User: What is the target, and where is the site?

Model: It is an ATP-cone domain-containing protein from the Microgenomates group, possibly just one domain of it. The site is a mostly helical surface, approached here by a nanobody. Every structure and outcome below is computed, and none comes from an assay.

User: The target sequence is MKLWYDIEAMELMIRKRNGNLEPYDAEKIVRVTTAAGLRPIDASELAEKVTRWIELQAKKNPQVTSIQIRDKVFKELEKVNKYASGLYAWYQNLKDKKYTARD
The starting nanobody is QVQLVESGGGLVQPGGSLRLSCVDSRSIAGYDLMNWYRQAPGKERELVAALASDGSTNYADSVKGRFTISRDNAKNTVYLQMRDLKPEDTAVYYCNLYDDSTGTLLPWGQGTQVTVSS

Predicted starting complex, target first:
């Protein structure tokens, strides 16, 4: 008989630049860093490191932002692949310009 | 399964030109980022050129001014025009396409060999 549930399965929520909350999706990190040139296994390892970091941040401050994640991904990329980190930074800057466009 | 096909490589002398093609059997118009990479023997794969959907480009310093990335949506093709080729450009060249809105990354193709040799 089970009268209790493991509530530790709550999703990590990320605050986007527009203020909206979205569930954290580690697979987005895998895909974008693979597109930046990492081997899939290295992208997965990086995503795991970022996920563990996010979990620790969420214990301290429950409002983890997409910008904090972006900055963490960039720092981890710099450690393993300078070309991938450069492309990632360039692409993130293009997304920032998209947000600052008049629309 | 969608698969990218790179072509247009070959043997060329220093100072020569080649145009590489990357073809998707479906439309390329929906992708946010289109990239060319290269990998020489014993080296890491490196970015050569990137084209974003808004027309912005990014080039490796080693190819800036010599290579031009472009696309032709009617032909579902991304191009890499290479000019003033050098022995250091010898590598297998790969393309990929990335759709940021869905997080979709097309698998790398088998690549096309470029050899610059006297």
């Amino acid at each position: 008989m089970k009268l209790w549930y493991d509530i530790e399965a709550m999703e990590l929520m990320i605050r986007k630049r527009n203020g909206n909350l979205e569930p954290y999706d580690a697979e987005k990190i895998v895909r974008v860093t693979t597109a930046a040139g990492l081997r899939p296994i290295d992208a997965s390892e990086l995503a795991e490191k970022v996920t563990r970091w996010i979990e620790l941040q969420a214990k301290k401050n429950p409002q983890v932002t997409s910008i904090q994640i972006r900055d963490k991904v960039f720092k981890e990329l710099e450690k393993v692949n300078k070309y991938a980190s450069g492309l990632y930074a360039w692409y993130q800057n293009l997304k920032d310009k998209k947000y600052t466009a008049r629309d | 399964q969608v698969q990218l096909v790179e072509s247009g490589g070959g043997l060329v002398q220093p100072g020569g030109s080649l145009r590489l093609s990357c073809v998707d059997s479906r439309s390329i118009a929906g992708y946010d980022l289109m990239n060319w990479y290269r990998q020489a023997p014993g080296k890491e794969r490196e970015l050569v050129a990137a084209l974003a959907s808004d027309g912005s480009t990014n080039y490796a310093d080693s190819v800036k001014g010599r290579f031009t990335i472009s696309r032709d949506n009617a032909k579902n093709t991304v191009y890499l025009q290479m000019r003033d080729l050098k022995p250091e450009d010898t590598a297998v060249y790969y393309c990929n396409l990335y759709d940021d809105s869905t997080g979709t990354l097309l698998p790398w193709g088998q690549g096309t060999q470029v050899t610059v040799s006297s």
Numbering runs sequentially along each chain, not by an antibody scheme. Each mutant is compared with the parent, the best design so far. How would binding shift if the binder took on S56W in CDR2?

Model: It is predicted to weaken. Binder Ser56 rests against target Leu94, whereas the tryptophan mutant cannot be placed reliably. The large ring may not fit there.

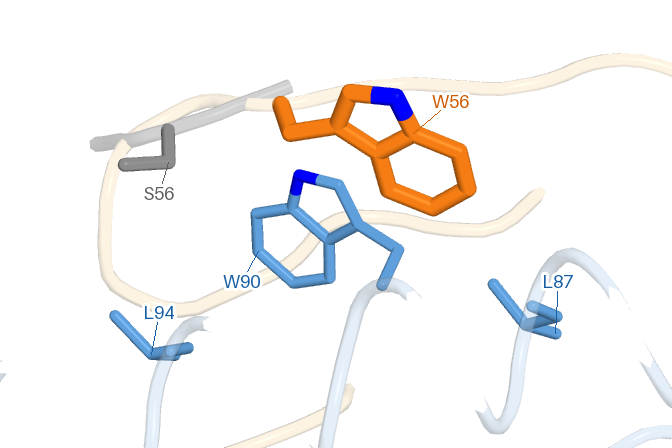
S56W near target Leu87, Trp90 and Leu94, with the old side chain gray, the new one orange and target residues blue. Only one of the repeated predictions is pictured each time, with dashes for its possible hydrogen bonds; some don't hold up in repeat predictions, and the text doesn't count them.

User: Does L33W in CDR1 do anything to binding?

Model: Yes, it is predicted to strengthen it. Leucine meets target Trp90 and Tyr91; tryptophan keeps both and reaches Ala35, Ala36 and Leu87. Its broad ring probably bridges these hydrophobic patches, outweighing binder Ser56's lost contact with target Leu94. This becomes the parent.

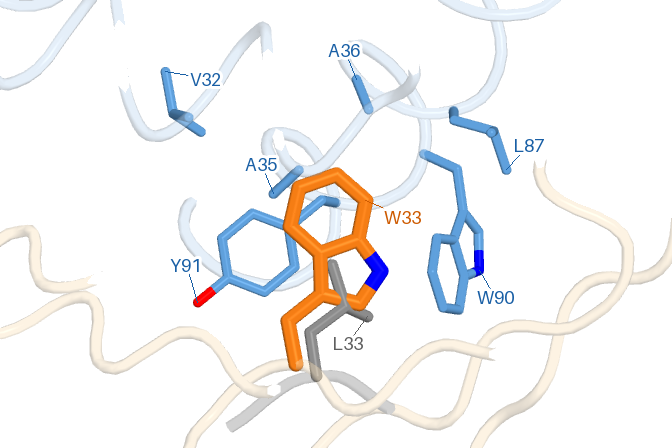
L33W with target Val32, Ala35, Ala36, Leu87, Trp90 and Tyr91.

User: How does G103F in CDR3 fare against the parent?

Model: It fares worse in the predictions. Phenylalanine keeps glycine's backbone hydrogen bond to target Arg31 and adds contact with Lys28. However, binder Ala60 loses a hydrogen bond to target Tyr83, and binder Asp100 stops nestling against target Lys95. Glycine's flexibility may suit this loop.

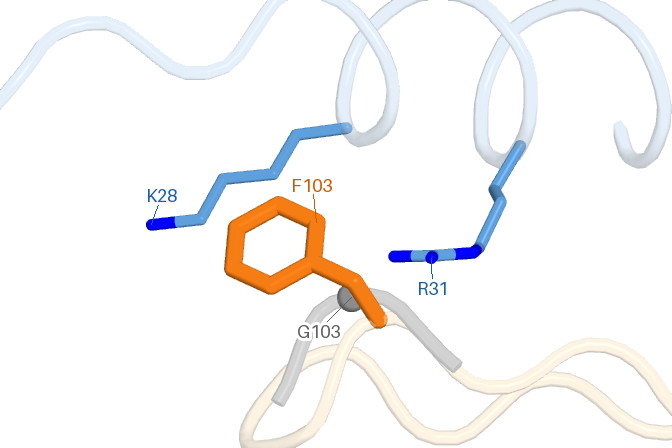
G103F with target Lys28 and Arg31.

User: How does A52Y in CDR2 look?

Model: Poor; predicted binding deteriorates. Alanine lies against target Trp90, but tyrosine meets target Arg102 in a different binding arrangement. The ring may be hard to accommodate in this parent.

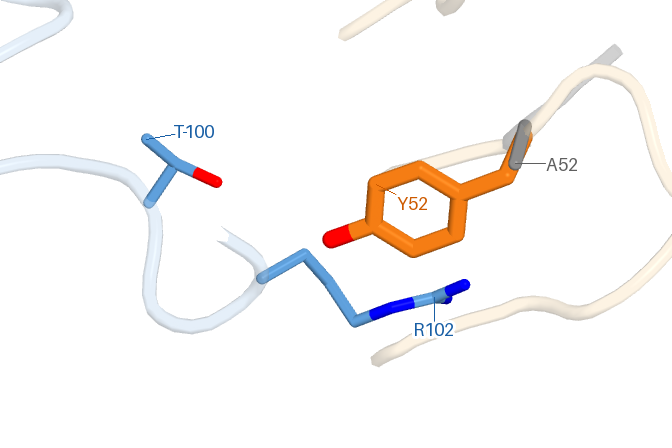
A52Y with target Thr100 and Arg102, the old binder laid onto the new pose.

User: After T57N in CDR2, does the binder hold on more or less avidly?

Model: Apparently neither; predicted binding is about unchanged. Both small polar residues only graze target Trp90, which may explain the indifference. The parent stays.

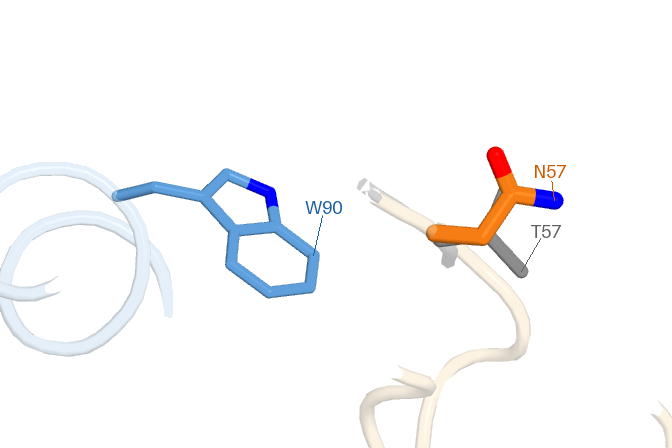
T57N with target Trp90.

User: What would L51R, A52Y and N58L together in CDR2 do?

Model: They would strengthen predicted binding, and they carry forward. Binder Tyr52 now extends beyond target Trp90 to Tyr91 and Leu94, a good surface for an aromatic ring. Binder Leu58 keeps target Trp90 but gives up Leu87, while binder position 51, previously without steady contact, skims Trp90. Since A52Y alone loses ground, its companions may help seat it, but no single mutation can be credited.

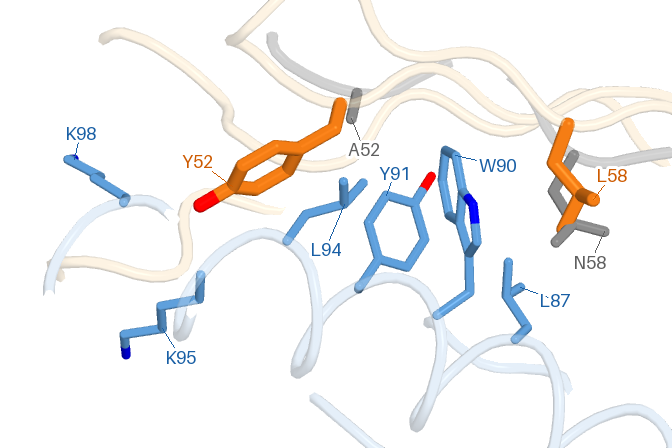
A52Y and N58L with target Leu87, Trp90, Tyr91, Leu94, Lys95 and Lys98.

User: Do D32F in CDR1 and L105E in CDR3 affect binding?

Model: Yes, they are predicted to weaken it greatly, leaving no dependable complex. In the parent, binder Asp32 only brushes target Tyr91, while binder Leu105 covers target Arg31, Thr34 and Ala35. Burying a charge there could be costly, though D32F may contribute.

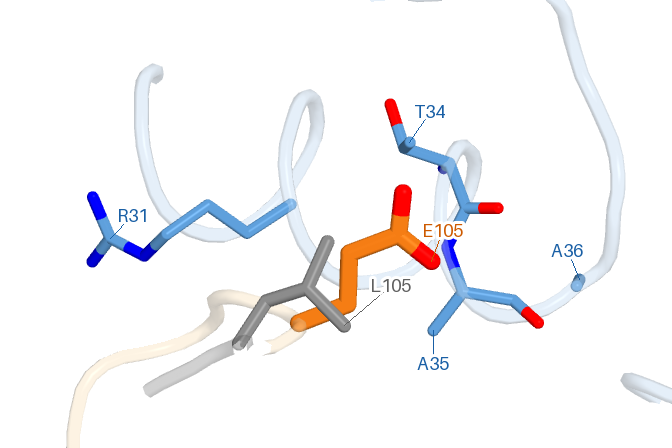
L105E overlaid on the parent's pose, with target Arg31, Thr34, Ala35 and Ala36.

User: How does Y98F in CDR3 compare with the parent?

Model: About equally, as modelled. Phenylalanine keeps tyrosine's contacts with target Arg31, Val32 and Ala35 and adds Tyr91, so the hydroxyl seems dispensable. The parent keeps its tyrosine.

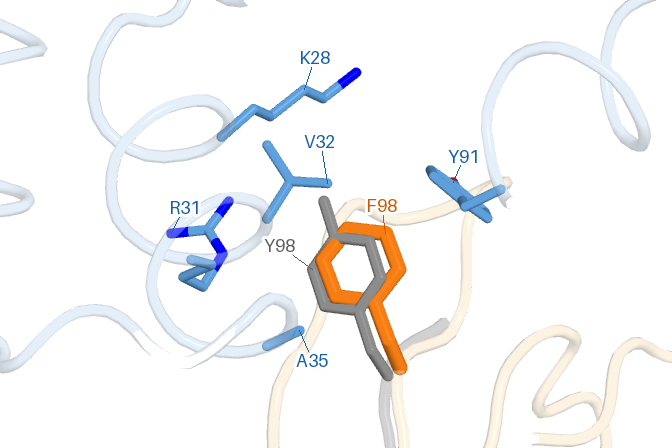
Y98F with target Lys28, Arg31, Val32, Ala35 and Tyr91.

User: How do Y52R in CDR2 and Y98N in CDR3 look?

Model: Very poor; predicted binding falls sharply and no reliable arrangement emerges. Polar side chains replace the ring against target Trp90, Tyr91 and Leu94 and the ring against target Arg31, Val32 and Ala35. Either loss of hydrophobic cover could be responsible.

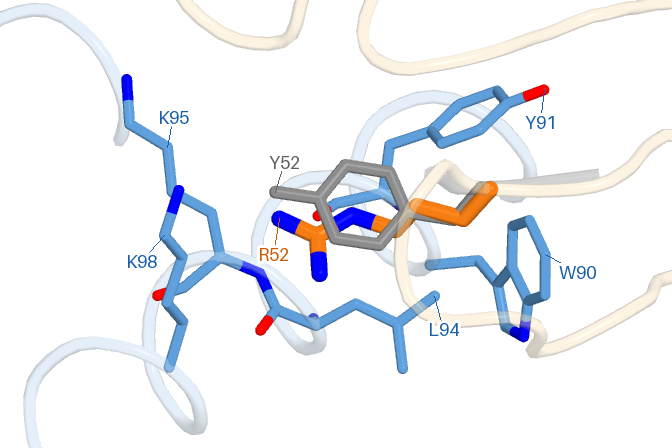
Y52R overlaid on the parent's pose, with target Trp90, Tyr91, Leu94, Lys95 and Lys98.

User: With A50Y and R51Y in CDR2, is binding more or less avid?

Model: Far less avid, the model suggests, and the binder's placement becomes uncertain. Binder Ala50 sits against target Trp90, which binder Arg51 only skims. Adjacent tyrosines may overcrowd that spot.

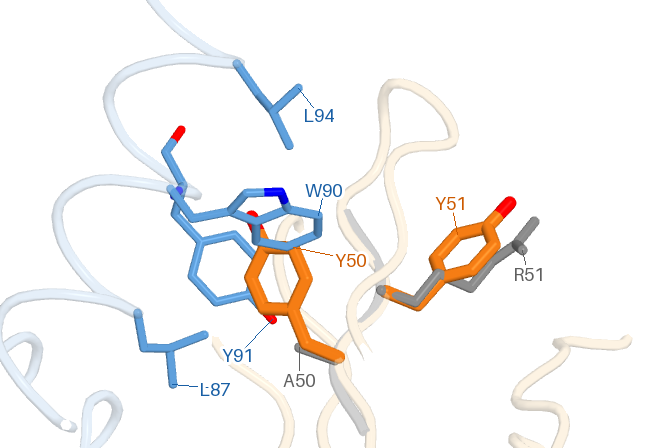
A50Y and R51Y overlaid on the parent's pose, with target Leu87, Trp90, Tyr91 and Leu94.

User: How would binding shift with D32E, Y52F and L105V, across all three CDRs?

Model: It is expected to weaken greatly, with no trustworthy complex. The mutations lengthen an acid near target Tyr91, remove a hydroxyl from the ring over target Trp90, Tyr91 and Leu94, and shorten the side chain over target Arg31, Thr34 and Ala35. Each looks conservative, and the contacts do not reveal the cause.

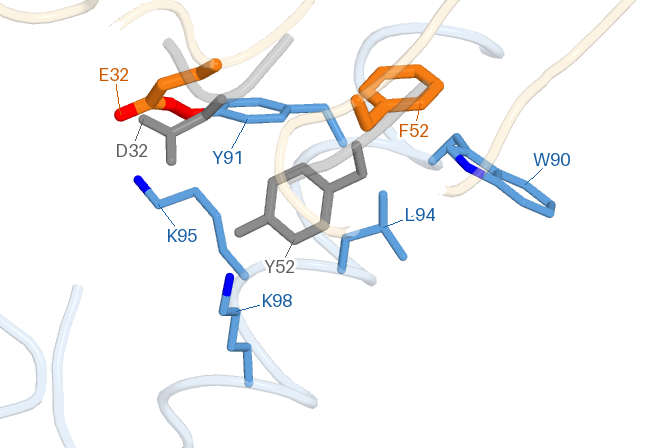
Y52F and D32E with target Trp90, Tyr91, Leu94, Lys95 and Lys98.

User: Does R51L in CDR2, with Y98A and D100S in CDR3, change anything?

Model: Yes, predicted binding weakens drastically, and the binder has no convincing placement. Binder Arg51 has little contact to lose, but the other mutations remove the ring against target Arg31, Val32 and Ala35 and the salt bridge to target Lys95. Those are plausible, unseparated causes.

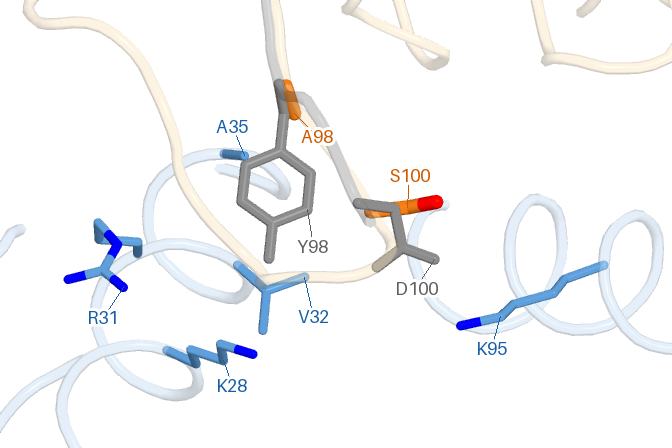
D100S and Y98A overlaid on the parent's pose, with target Lys28, Arg31, Val32, Ala35 and Lys95.

User: How does a mutant with D32H and W33F in CDR1 and T102D in CDR3 fare?

Model: Worse, by prediction. Binder Phe33 touches target Trp90 and Tyr91 but lacks tryptophan's reach to Ala35 and Ala36. Binder His32 has no stable contact, and binder Asp102 merely approaches target Arg31. The smaller ring may bridge the site less well, though it is not tested alone.

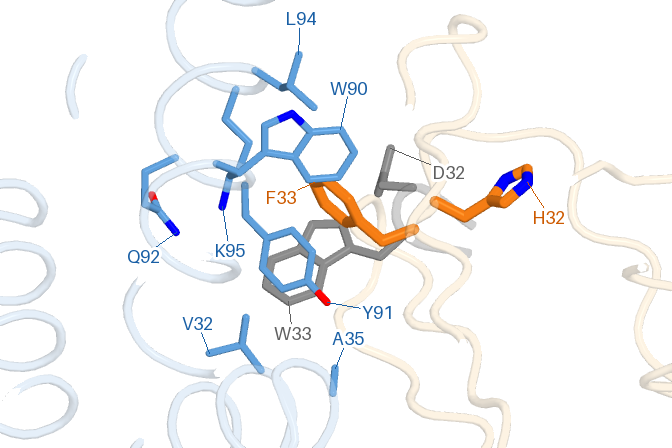
W33F and D32H with target Val32, Ala35, Trp90, Tyr91, Gln92, Leu94 and Lys95.

User: How do D54S in CDR2 and T104L in CDR3 look?

Model: Promising: predicted binding improves, and this becomes the parent. Binder position 54 loses its faint touch on target Leu94, while binder Leu104 grazes target Arg31 just as threonine does. These peripheral contacts do not explain the gain.

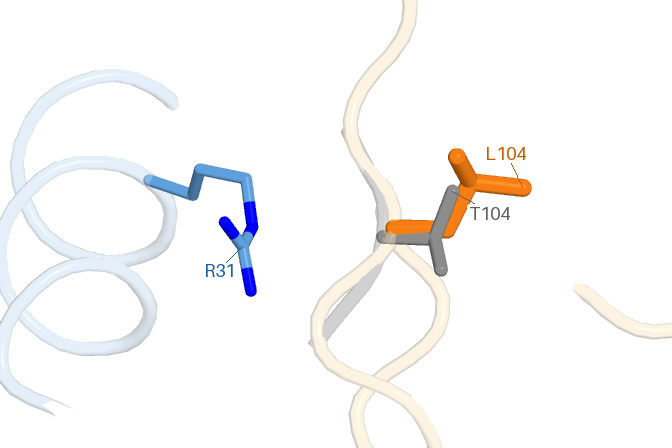
T104L with target Arg31.

User: After R51H in CDR2 and L105F in CDR3, is binding more or less avid?

Model: Much less avid, as computed. Binder His51 still skims target Trp90, but binder Phe105 keeps only target Ala35, losing Arg31 and Thr34. The binder shifts, and its Met34 and Asn35 lose their hydrogen bonds to target Tyr91. The rigid ring may fit poorly, although R51H could share the blame.

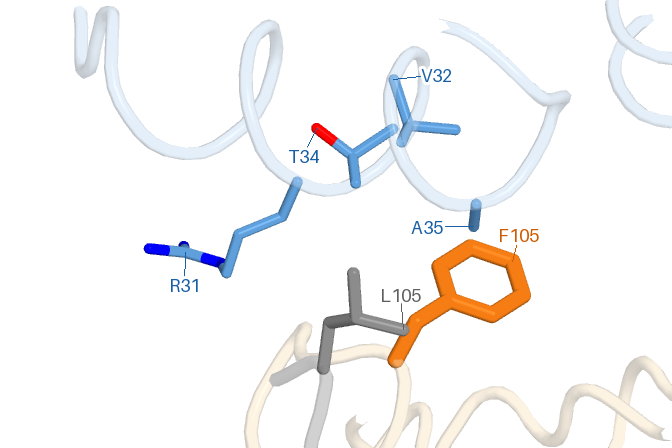
L105F with target Arg31, Val32, Thr34 and Ala35.

User: What would N35D in CDR1 and Y98L in CDR3 do?

Model: They would weaken predicted binding severely, leaving the complex unresolved. Binder Asn35 hydrogen-bonds to target Tyr91 and the backbone of target Ala35; aspartate brings a charge and lacks the donor amide. Leucine also removes the flat ring against target Arg31, Val32 and Ala35. Either could matter.

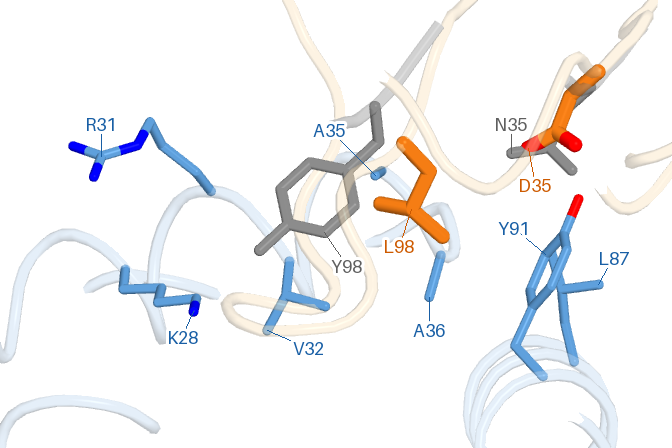
Y98L and N35D overlaid on the parent's pose, with target Lys28, Arg31, Val32, Ala35, Ala36, Leu87 and Tyr91.

User: Do W33L, Y52A and G103S, one in each CDR, affect binding?

Model: Yes, the model has it weakening greatly. Binder position 33 goes from spanning target Val32, Ala35, Ala36, Tyr88 and Tyr91 to meeting only Tyr91. Binder Ala52 just brushes target Trp90 and Leu94, and the hydrogen bonds from binder Met34 and Asn35 to target Tyr91 vanish. Binder Ser103 keeps the backbone bond to target Arg31, so the lost rings are the likelier cause.

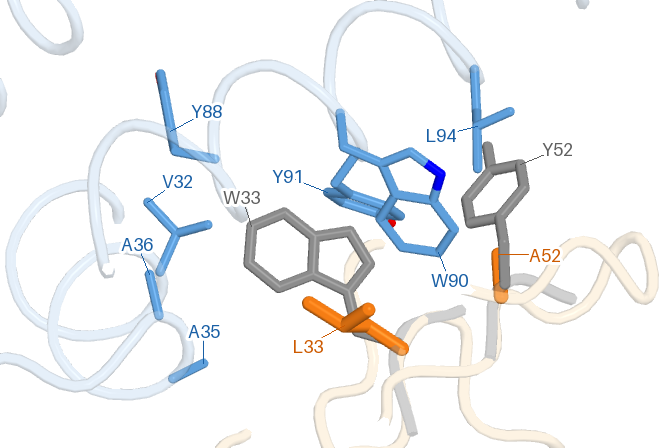
W33L and Y52A with target Val32, Ala35, Ala36, Tyr88, Trp90, Tyr91 and Leu94.

User: How does N35S in CDR1 with D100S in CDR3 compare with the parent?

Model: Far worse in the predictions. Binder Ser35 loses asparagine's hydrogen bonds to target Ala35 and Tyr91, and binder Ser100 loses the salt bridge to target Lys95. The binder shifts, and its framework Tyr37 stops bonding to the backbone of target Ala35 and Gly37. Serine seems too short to replace these polar anchors, though their effects are not separated.

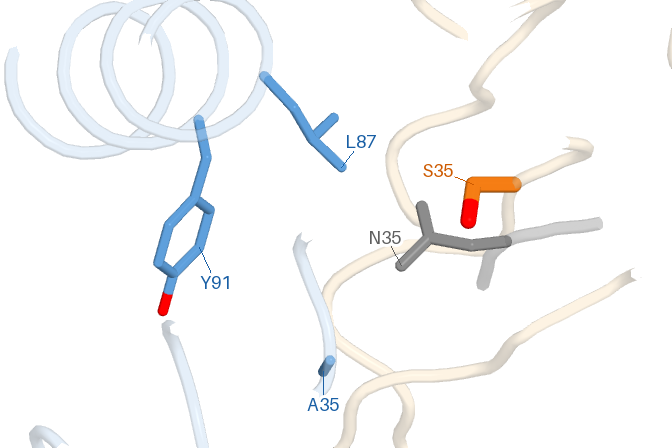
N35S with target Ala35, Leu87 and Tyr91.

User: Which design is best overall?

Model: The one carrying L33W, L51R, A52Y, D54S, N58L and T104L. It is predicted to bind far better than the start, with a confidently modelled interface.
Its sequence is QVQLVESGGGLVQPGGSLRLSCVDSRSIAGYDWMNWYRQAPGKERELVAARYSSGSTLYADSVKGRFTISRDNAKNTVYLQMRDLKPEDTAVYYCNLYDDSTGLLLPWGQGTQVTVSS

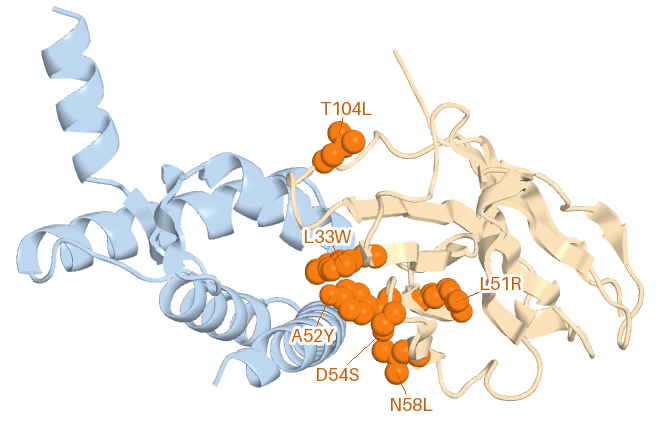
The final complex, with the target pale blue, the binder pale orange and side chains that differ from the start as orange spheres.

User: What does this target want from a binder?

Model: The predictions favor aromatic cover held by polar anchors. Binder Trp33, the only mutation that helps when tried alone, links the target's Val32 to Ala36 stretch with Tyr88 and Tyr91. Binder Tyr52, alongside Arg51 and Leu58, covers target Trp90, Tyr91, Leu94 and Lys95. Binder position 98 suits tyrosine or phenylalanine against target Arg31, Val32 and Ala35, with binder Leu105 beside it.

For anchors, they favor keeping binder Asn35, Tyr37 and Asn96, which hydrogen-bond to the target backbone around Ala35, and binder Asp100, paired with target Lys95.

They disfavor tryptophan at binder position 56 and phenylalanine at 103. On evidence from combined mutations only, they also disfavor bulk at binder position 50, replacing Leu105, shrinking the aromatic residues or removing the polar anchors.